# Tuning a nanobody against MoaD, one trial at a time

The target is the molybdenum cofactor biosynthesis protein MoaD, from a hydrocarbon metagenome.

Target sequence: MKVNLRFFARFRELIGTEVEVDAEDGATVADAIRQACAGSPEGRAAIFSDSGTFQEHVILMLNGKRLDAGIAADTKVADGDLIAVFPPVAGG

Starting nanobody, numbered sequentially along the chain: QVQLQESGGGLVQAGGSLRLSCAASGNLSSDTIYGWYRQAPGKEREFVAGIVEGRTGYADSVKGRFTISRDNAKNTVYLQMNSLKPEDTAVYYCAAIDMRQLSEYWGQGTQVTVSS

Structure prediction before any mutation:
């Protein structure tokens, strides 16, 4: 499955503006984002905690709709999906 | 398309105040993320303050001294900077991230210099 990711501001600087990943069947939104960070340890640390959950207040969109980060690990991706990852408003 | 223009920078004595403005031209959605960032010489650009849908957030170094606000009628974002310190000296940038258009805009920056 081809999944496209867009990163903004600090995440763009660390990872890149657009990333395409080839996700396995059954992959989640969180899995796709993690796969996109594979070449950027600093980018991975900016988005995910050491435990593998999202850092607080990371903003996610799936196909133009807001997606709660708490359910991104349970939301499966489909071929041609677009995931956008925005930096948090709160906290530095 | 969208252009951001900062104003209000300048030279100020420590303990003083400045208000930065960021005027947006063009169409941005109501759920656009606005932010102020700053970059001191030899340092990486760092987050200062952000606002989206009325929610605000601040870097620890500026909490209690800086306030971000938005005037929807004027399509303008402000940064009120009080109790300024020499370490606040930097170029301040306004940014807007339109979550619907998946677009990111930055101003050219405005210099803030705080003398001791």

All structures and binding effects here are computed predictions, and experiments might show something different.

## Trial 1: G50L/Y58D

With G50L/Y58D in the binder's CDR2, the complex is likely far looser than with the starting design. Originally, Gly50 only grazes the target's Val89, and Tyr58 its Gly91. The variant has no reliable pose, so its contacts are unknown. A branched leucine may crowd this target loop, or trading an aromatic ring for a negative charge may be the problem.

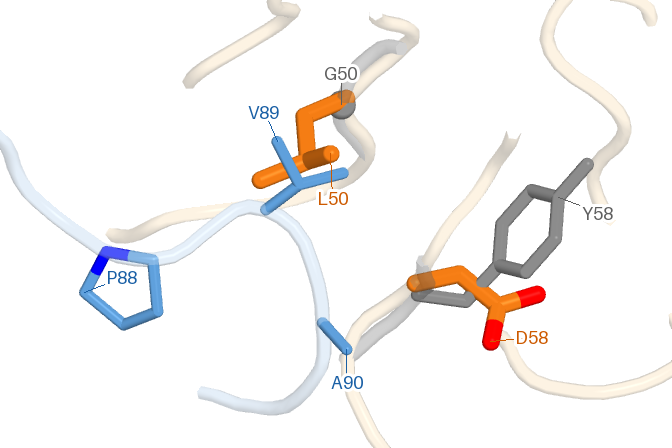
G50L/Y58D laid onto the earlier pose near Pro88, Val89 and Ala90, with old side chains in gray, new ones in orange and target residues in blue. Here and below, any dashes link polar atoms that lie close in one sampled model; a bond that most other predictions lack is treated as absent in the text.

## Trial 2: Y58S/L102V

Applied to the starting design, Y58S/L102V is predicted to strongly disfavor binding. Leu102, in CDR3, nestles against the target's Phe8, Leu82 and Phe86, and its backbone hydrogen-bonds to Arg6. No convincing pose emerges after the change. A shorter valine may fail to fill that hydrophobic patch, though Tyr58 has again been replaced and could share the blame.

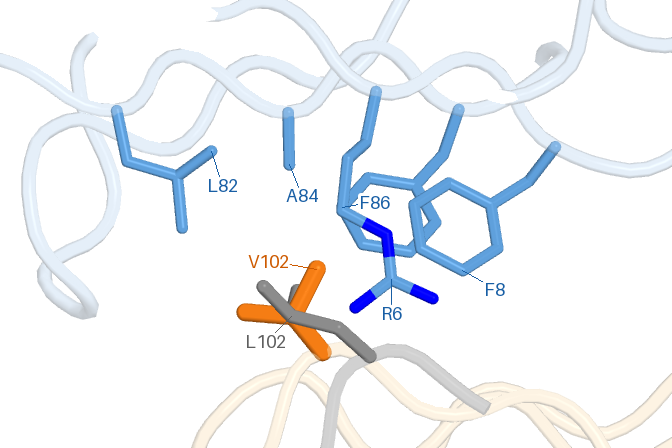
L102V beside the target's Arg6, Phe8, Leu82, Ala84 and Phe86.

## Trial 3: E104D

The E104D variant, set against the starting design, is a much weaker predicted binder. Glu104 in CDR3 lies against the target's Phe8, hydrogen-bonds to the backbone of Ala9 and forms a salt bridge with Arg12. With aspartate, the binder cannot be placed reliably. The charge is the same but the side chain is a carbon shorter, which suggests that reach matters here.

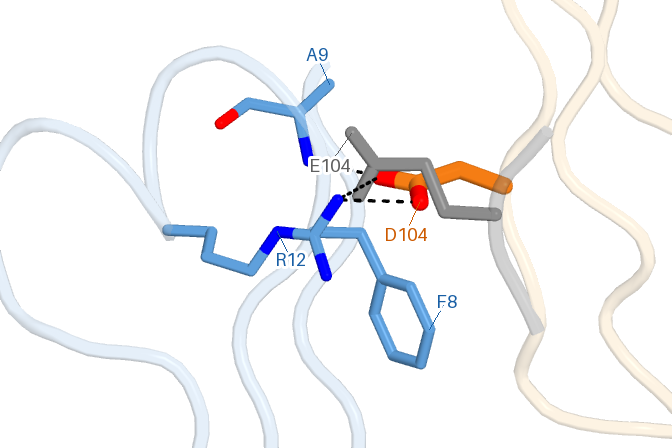
E104D with the target's Phe8, Ala9 and Arg12.

## Trial 4: G57D/L102Y

For G57D/L102Y, the model predicts severely impaired binding, and the starting design stays in place. Gly57 in CDR2 ordinarily skims the target's Val89 and Ala90, while Leu102 sits on the hydrophobic strands around Phe8. Again there is no dependable pose to inspect. Tyrosine may fit the leucine's spot poorly, or aspartate may put charge and bulk too close to the target loop.

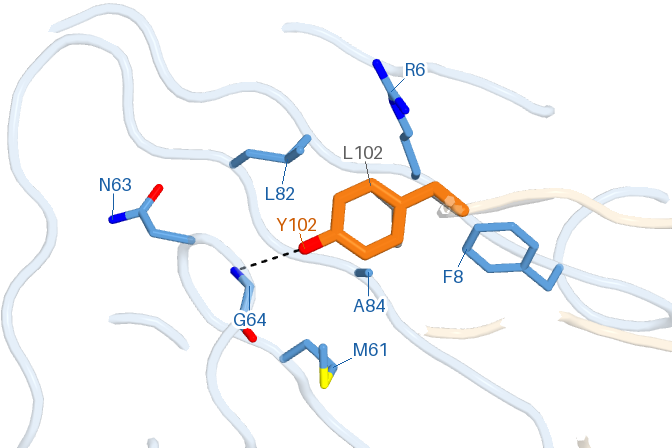
L102Y among target residues including Arg6, Phe8, Met61, Leu82 and Ala84.

## Trial 5: V52F/R55K

The complex bearing V52F/R55K is likely tighter than the starting one, and this becomes the best design so far. In CDR2, Val52 rests only on the target's Val89, whereas Phe52 also reaches Ile59 and Arg66. Lys55, like the arginine before it, just brushes Val89.

Nearby, the binder's Glu53 gains a salt bridge with Arg66, and its Met99 meets Ile59. Broader hydrophobic coverage is a plausible explanation, although the two mutations are not tested separately.

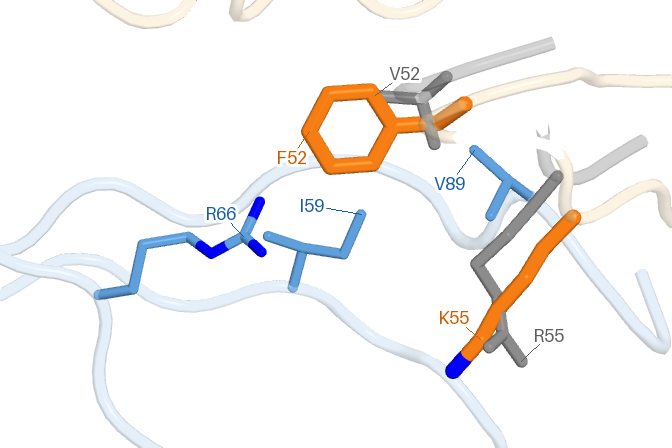
V52F/R55K with the target's Ile59, Arg66 and Val89.

## Trial 6: T32V/S103A

Added to the best design so far, T32V/S103A is predicted to favor binding, and both mutations are kept. Position 32 in CDR1 makes no lasting target contact as threonine or valine. Position 103 in CDR3 only grazes the target's Phe8 as serine or alanine. Each change removes a hydroxyl group, but the contacts do not explain the gain.

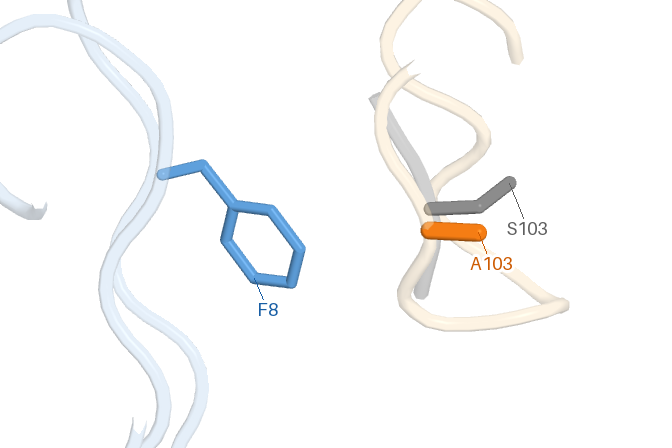
S103A next to the target's Phe8.

## Trial 7: E53S/E104Q

The E53S/E104Q variant is a weaker predicted binder than the best design so far. Ser53 gives up the salt bridge to the target's Arg66. Gln104 keeps the hydrogen bond to Ala9 and still leans on Arg12, but loses both the salt bridge to that arginine and the packing against Phe8.

The binder's Phe52 also leaves Arg66 and its Trp106 leaves Ala9, while Leu102 picks up Phe86. Removing acidic partners from the target's arginines probably hurts, though the cost cannot be divided between the mutations.

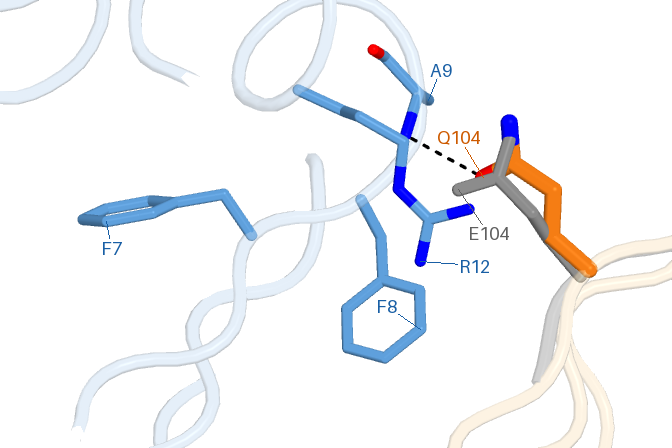
E104Q near the target's Phe7, Phe8, Ala9 and Arg12.

## Trial 8: G50N

For G50N, the prediction is improved binding, making this the best design so far. Where glycine hardly meets the target's Val89, Asn50 packs against it and hydrogen-bonds to the backbone of Pro88. A compact amide seems well suited to a loop that offers both a hydrophobic side chain and exposed backbone.

The gain comes even though the binder's Met99, Glu104 and Trp106 lose their packing against Ile59, Phe8 and Ala9, respectively.

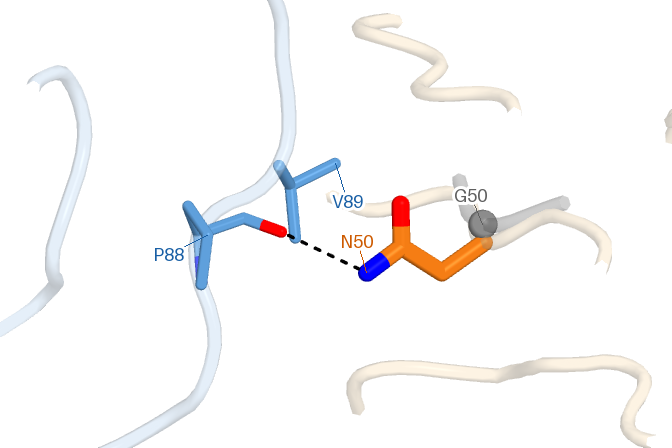
G50N beside the target's Pro88 and Val89.

## Trial 9: N50G/M99I

With N50G/M99I, the complex is likely looser than with the best design so far. Going back to glycine removes the hydrogen bond to the target's Pro88 and most of the contact with Val89. In CDR3, Met99 spans the target's Met61 and Phe86, but the shorter, branched Ile99 reaches only Phe86.

The binder's Ile33 gains Ile59, while its Ile97 loses Pro87. Undoing the helpful asparagine could account for the decline, so isoleucine's own effect is unclear.

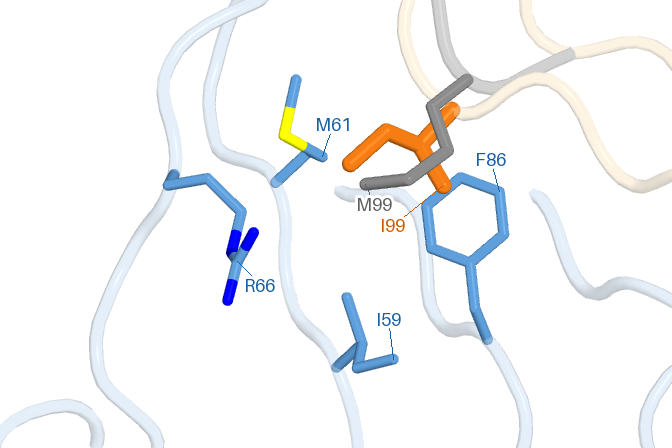
M99I with the target's Ile59, Met61, Arg66 and Phe86.

## Trial 10: I33W

Applied to the best design so far, I33W is expected to disfavor binding heavily. Ile33 in CDR1 lies against the target's Phe86 and Val89. Tryptophan keeps Val89 but exchanges Phe86 for Pro87, and the binder's Phe52 loses its own hold on Val89. The large indole ring probably fits badly here and disturbs its neighbor.

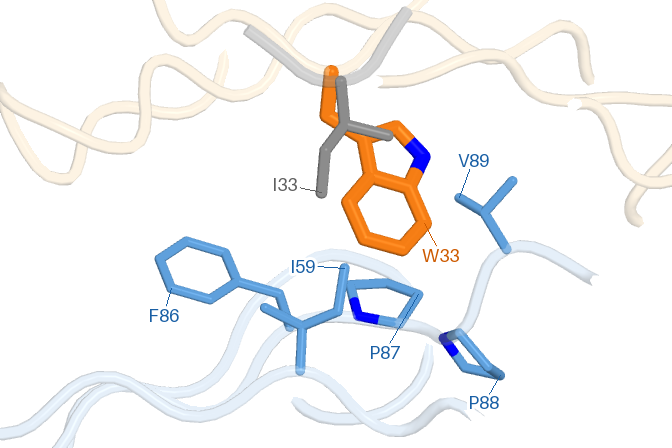
I33W among the target's Ile59, Phe86, Pro87, Pro88 and Val89.

## Trial 11: N50G/F52V

The N50G/F52V variant, set against the best design so far, is predicted to bind more weakly. Both positions return to their starting residues. Gly50 loses the hydrogen bond to the target's Pro88, and Val52 keeps Val89 but falls short of Ile59. The binder's Met99 also parts from Met61.

A new backbone hydrogen bond between the binder's Gly57 and Val89 apparently cannot compensate. With Asn50 gone too, the effect of shrinking position 52 remains uncertain.

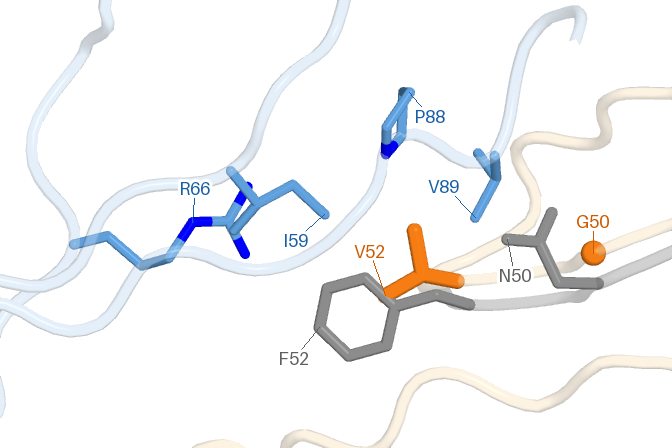
N50G/F52V near the target's Ile59, Arg66, Pro88 and Val89.

## Trial 12: N50W/E104Q

For N50W/E104Q, the model predicts sharply impaired binding relative to the best design so far, and offers no trustworthy pose. Tryptophan replaces the small amide that bonds to the target's Pro88, and glutamine removes the charge that pairs with Arg12. Since Gln104 still allows a pose in trial 7, crowding by Trp50 is a reasonable suspect, although the surrounding mutations differ.

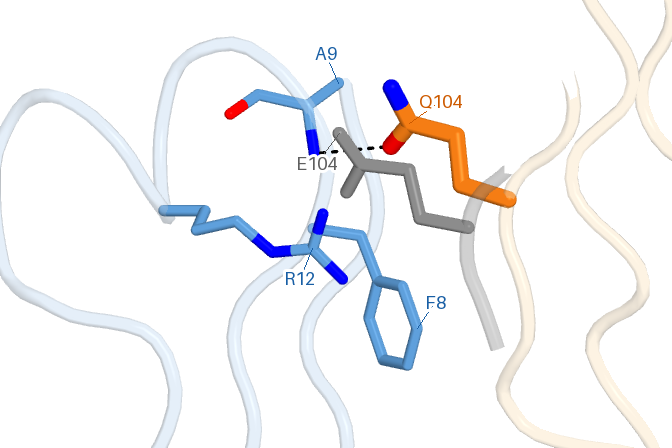
E104Q with the target's Phe8, Ala9 and Arg12.

## Trial 13: F52L/A103T

The complex bearing F52L/A103T is likely about as tight as with the best design so far, which is retained. Leu52 holds on to the target's Val89 but not Ile59, and Thr103 grazes Phe8 just as alanine does.

Elsewhere, the binder's Ile33 gains Pro87 and Glu104 regains Phe8, while Met99 loses Met61. These shifts may balance out, and they suggest that an aromatic ring at position 52 is not essential.

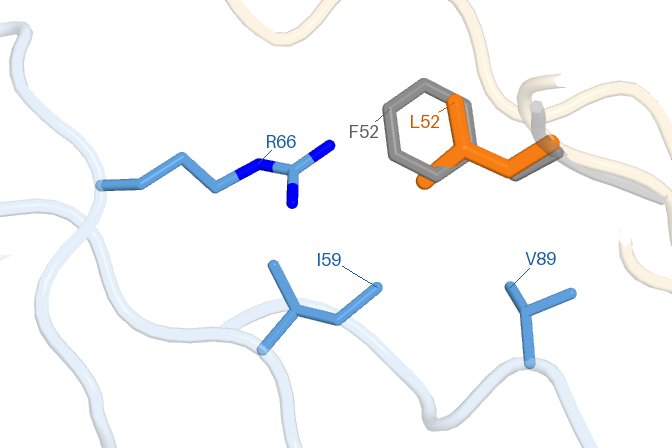
F52L beside the target's Ile59, Arg66 and Val89.

## Trial 14: M99F

Introduced into the best design so far, M99F is predicted to strongly disfavor binding. Phe99 touches the same target residues as methionine, Met61 and Phe86, but the binder's Ile33 loses its contact with Phe86. That modest change hardly explains so large a drop. Perhaps a rigid ring cannot settle onto this surface as a flexible methionine can.

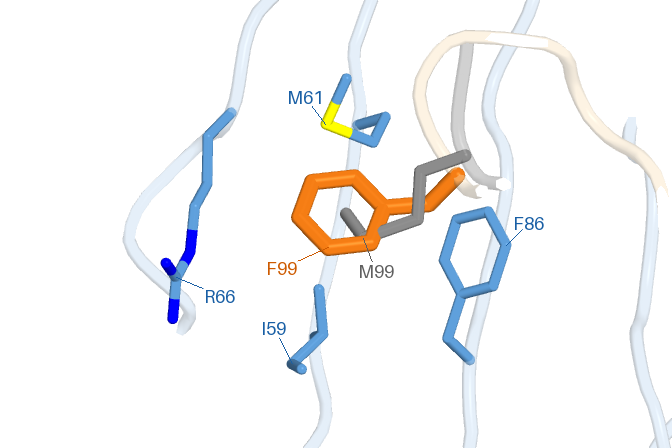
M99F with the target's Ile59, Met61, Arg66 and Phe86.

## Trial 15: E53D/T56I

The E53D/T56I variant is predicted to bind about as well as the best design so far, and is not carried forward. The shorter Asp53 loses the salt bridge to the target's Arg66. Also in CDR2, Thr56 only skims Val89, Ala90 and Gly91, whereas Ile56 forms a backbone-to-backbone hydrogen bond with Ala90. Either the gain offsets the loss, or neither interaction matters much.

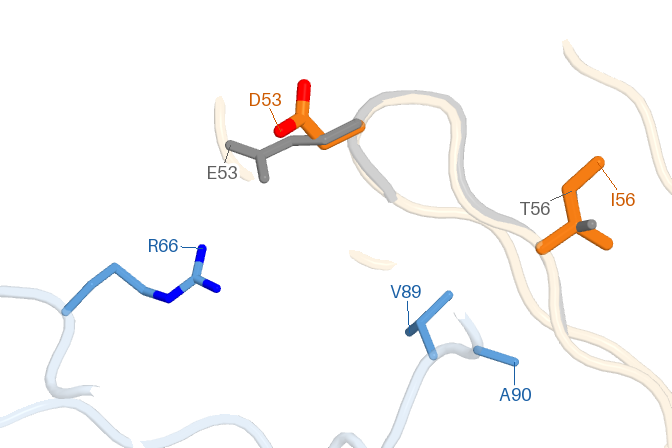
E53D/T56I near the target's Arg66, Val89 and Ala90.

## Trial 16: I51N

For I51N, the prediction is essentially unaltered binding, so the best design so far stands. This CDR2 position makes only glancing contact with the target's Val89, as either isoleucine or asparagine. That is probably why a switch from hydrophobic to polar has so little effect.

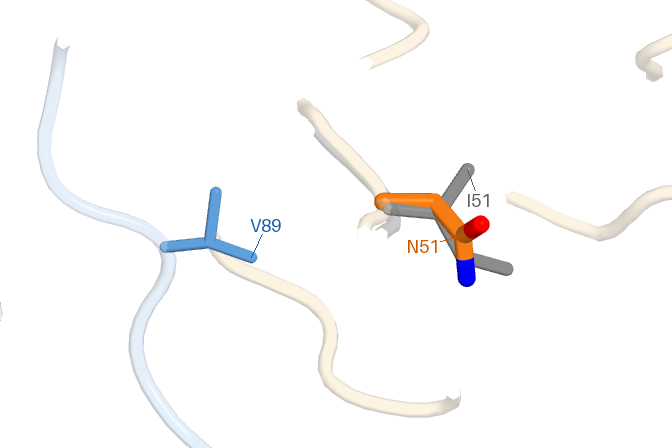
I51N next to the target's Val89.

## What MoaD wants from a binder

The best design overall comes from trial 8 and carries T32V/G50N/V52F/R55K/S103A. It is predicted to bind far better than the starting nanobody, with a confidently modelled interface.

Final sequence: QVQLQESGGGLVQAGGSLRLSCAASGNLSSDVIYGWYRQAPGKEREFVANIFEGKTGYADSVKGRFTISRDNAKNTVYLQMNSLKPEDTAVYYCAAIDMRQLAEYWGQGTQVTVSS

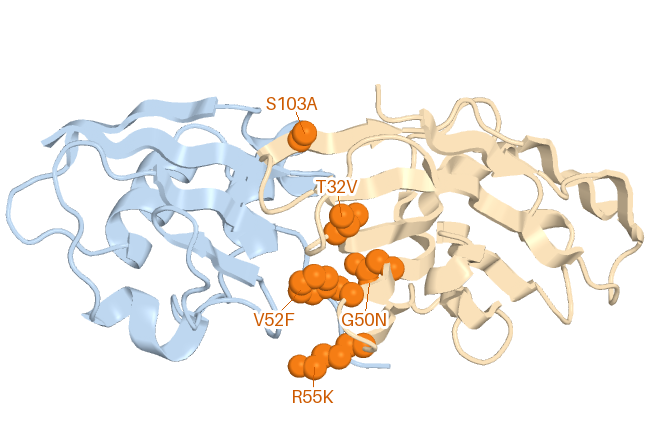
The final complex, with the target in pale blue, the binder in pale orange and side chains that differ from the start as orange spheres.

The predictions favor medium-sized, nonaromatic hydrophobic side chains over the target's strands. The binder's Ile33 covers Phe86 and Val89, Met99 spans Met61 and Phe86, and Leu102 lies on Arg6, Phe8 and Leu82. Ile97, never varied, sits against Phe8, Phe86 and Pro87. Avoid tryptophan at 33 and phenylalanine at 99. Valine and tyrosine at 102, like replacements of Tyr58, appear only in pairs that fare badly.

At the target's Pro88 and Val89, the predictions favor a small hydrogen-bonding side chain, the binder's Asn50; both variants with leucine or tryptophan there lose their pose. Position 52 suits a hydrophobic residue, with phenylalanine retained and leucine apparently tolerated.

The target's arginines invite acidic partners. The clearest case is the binder's Glu104, which reaches both Arg12 and the Ala9 backbone, and where even aspartate is predicted to be very costly. Glu53 pairs with Arg66 but may be dispensable, and the framework's Glu44 pairs with Arg10, though it is never tested.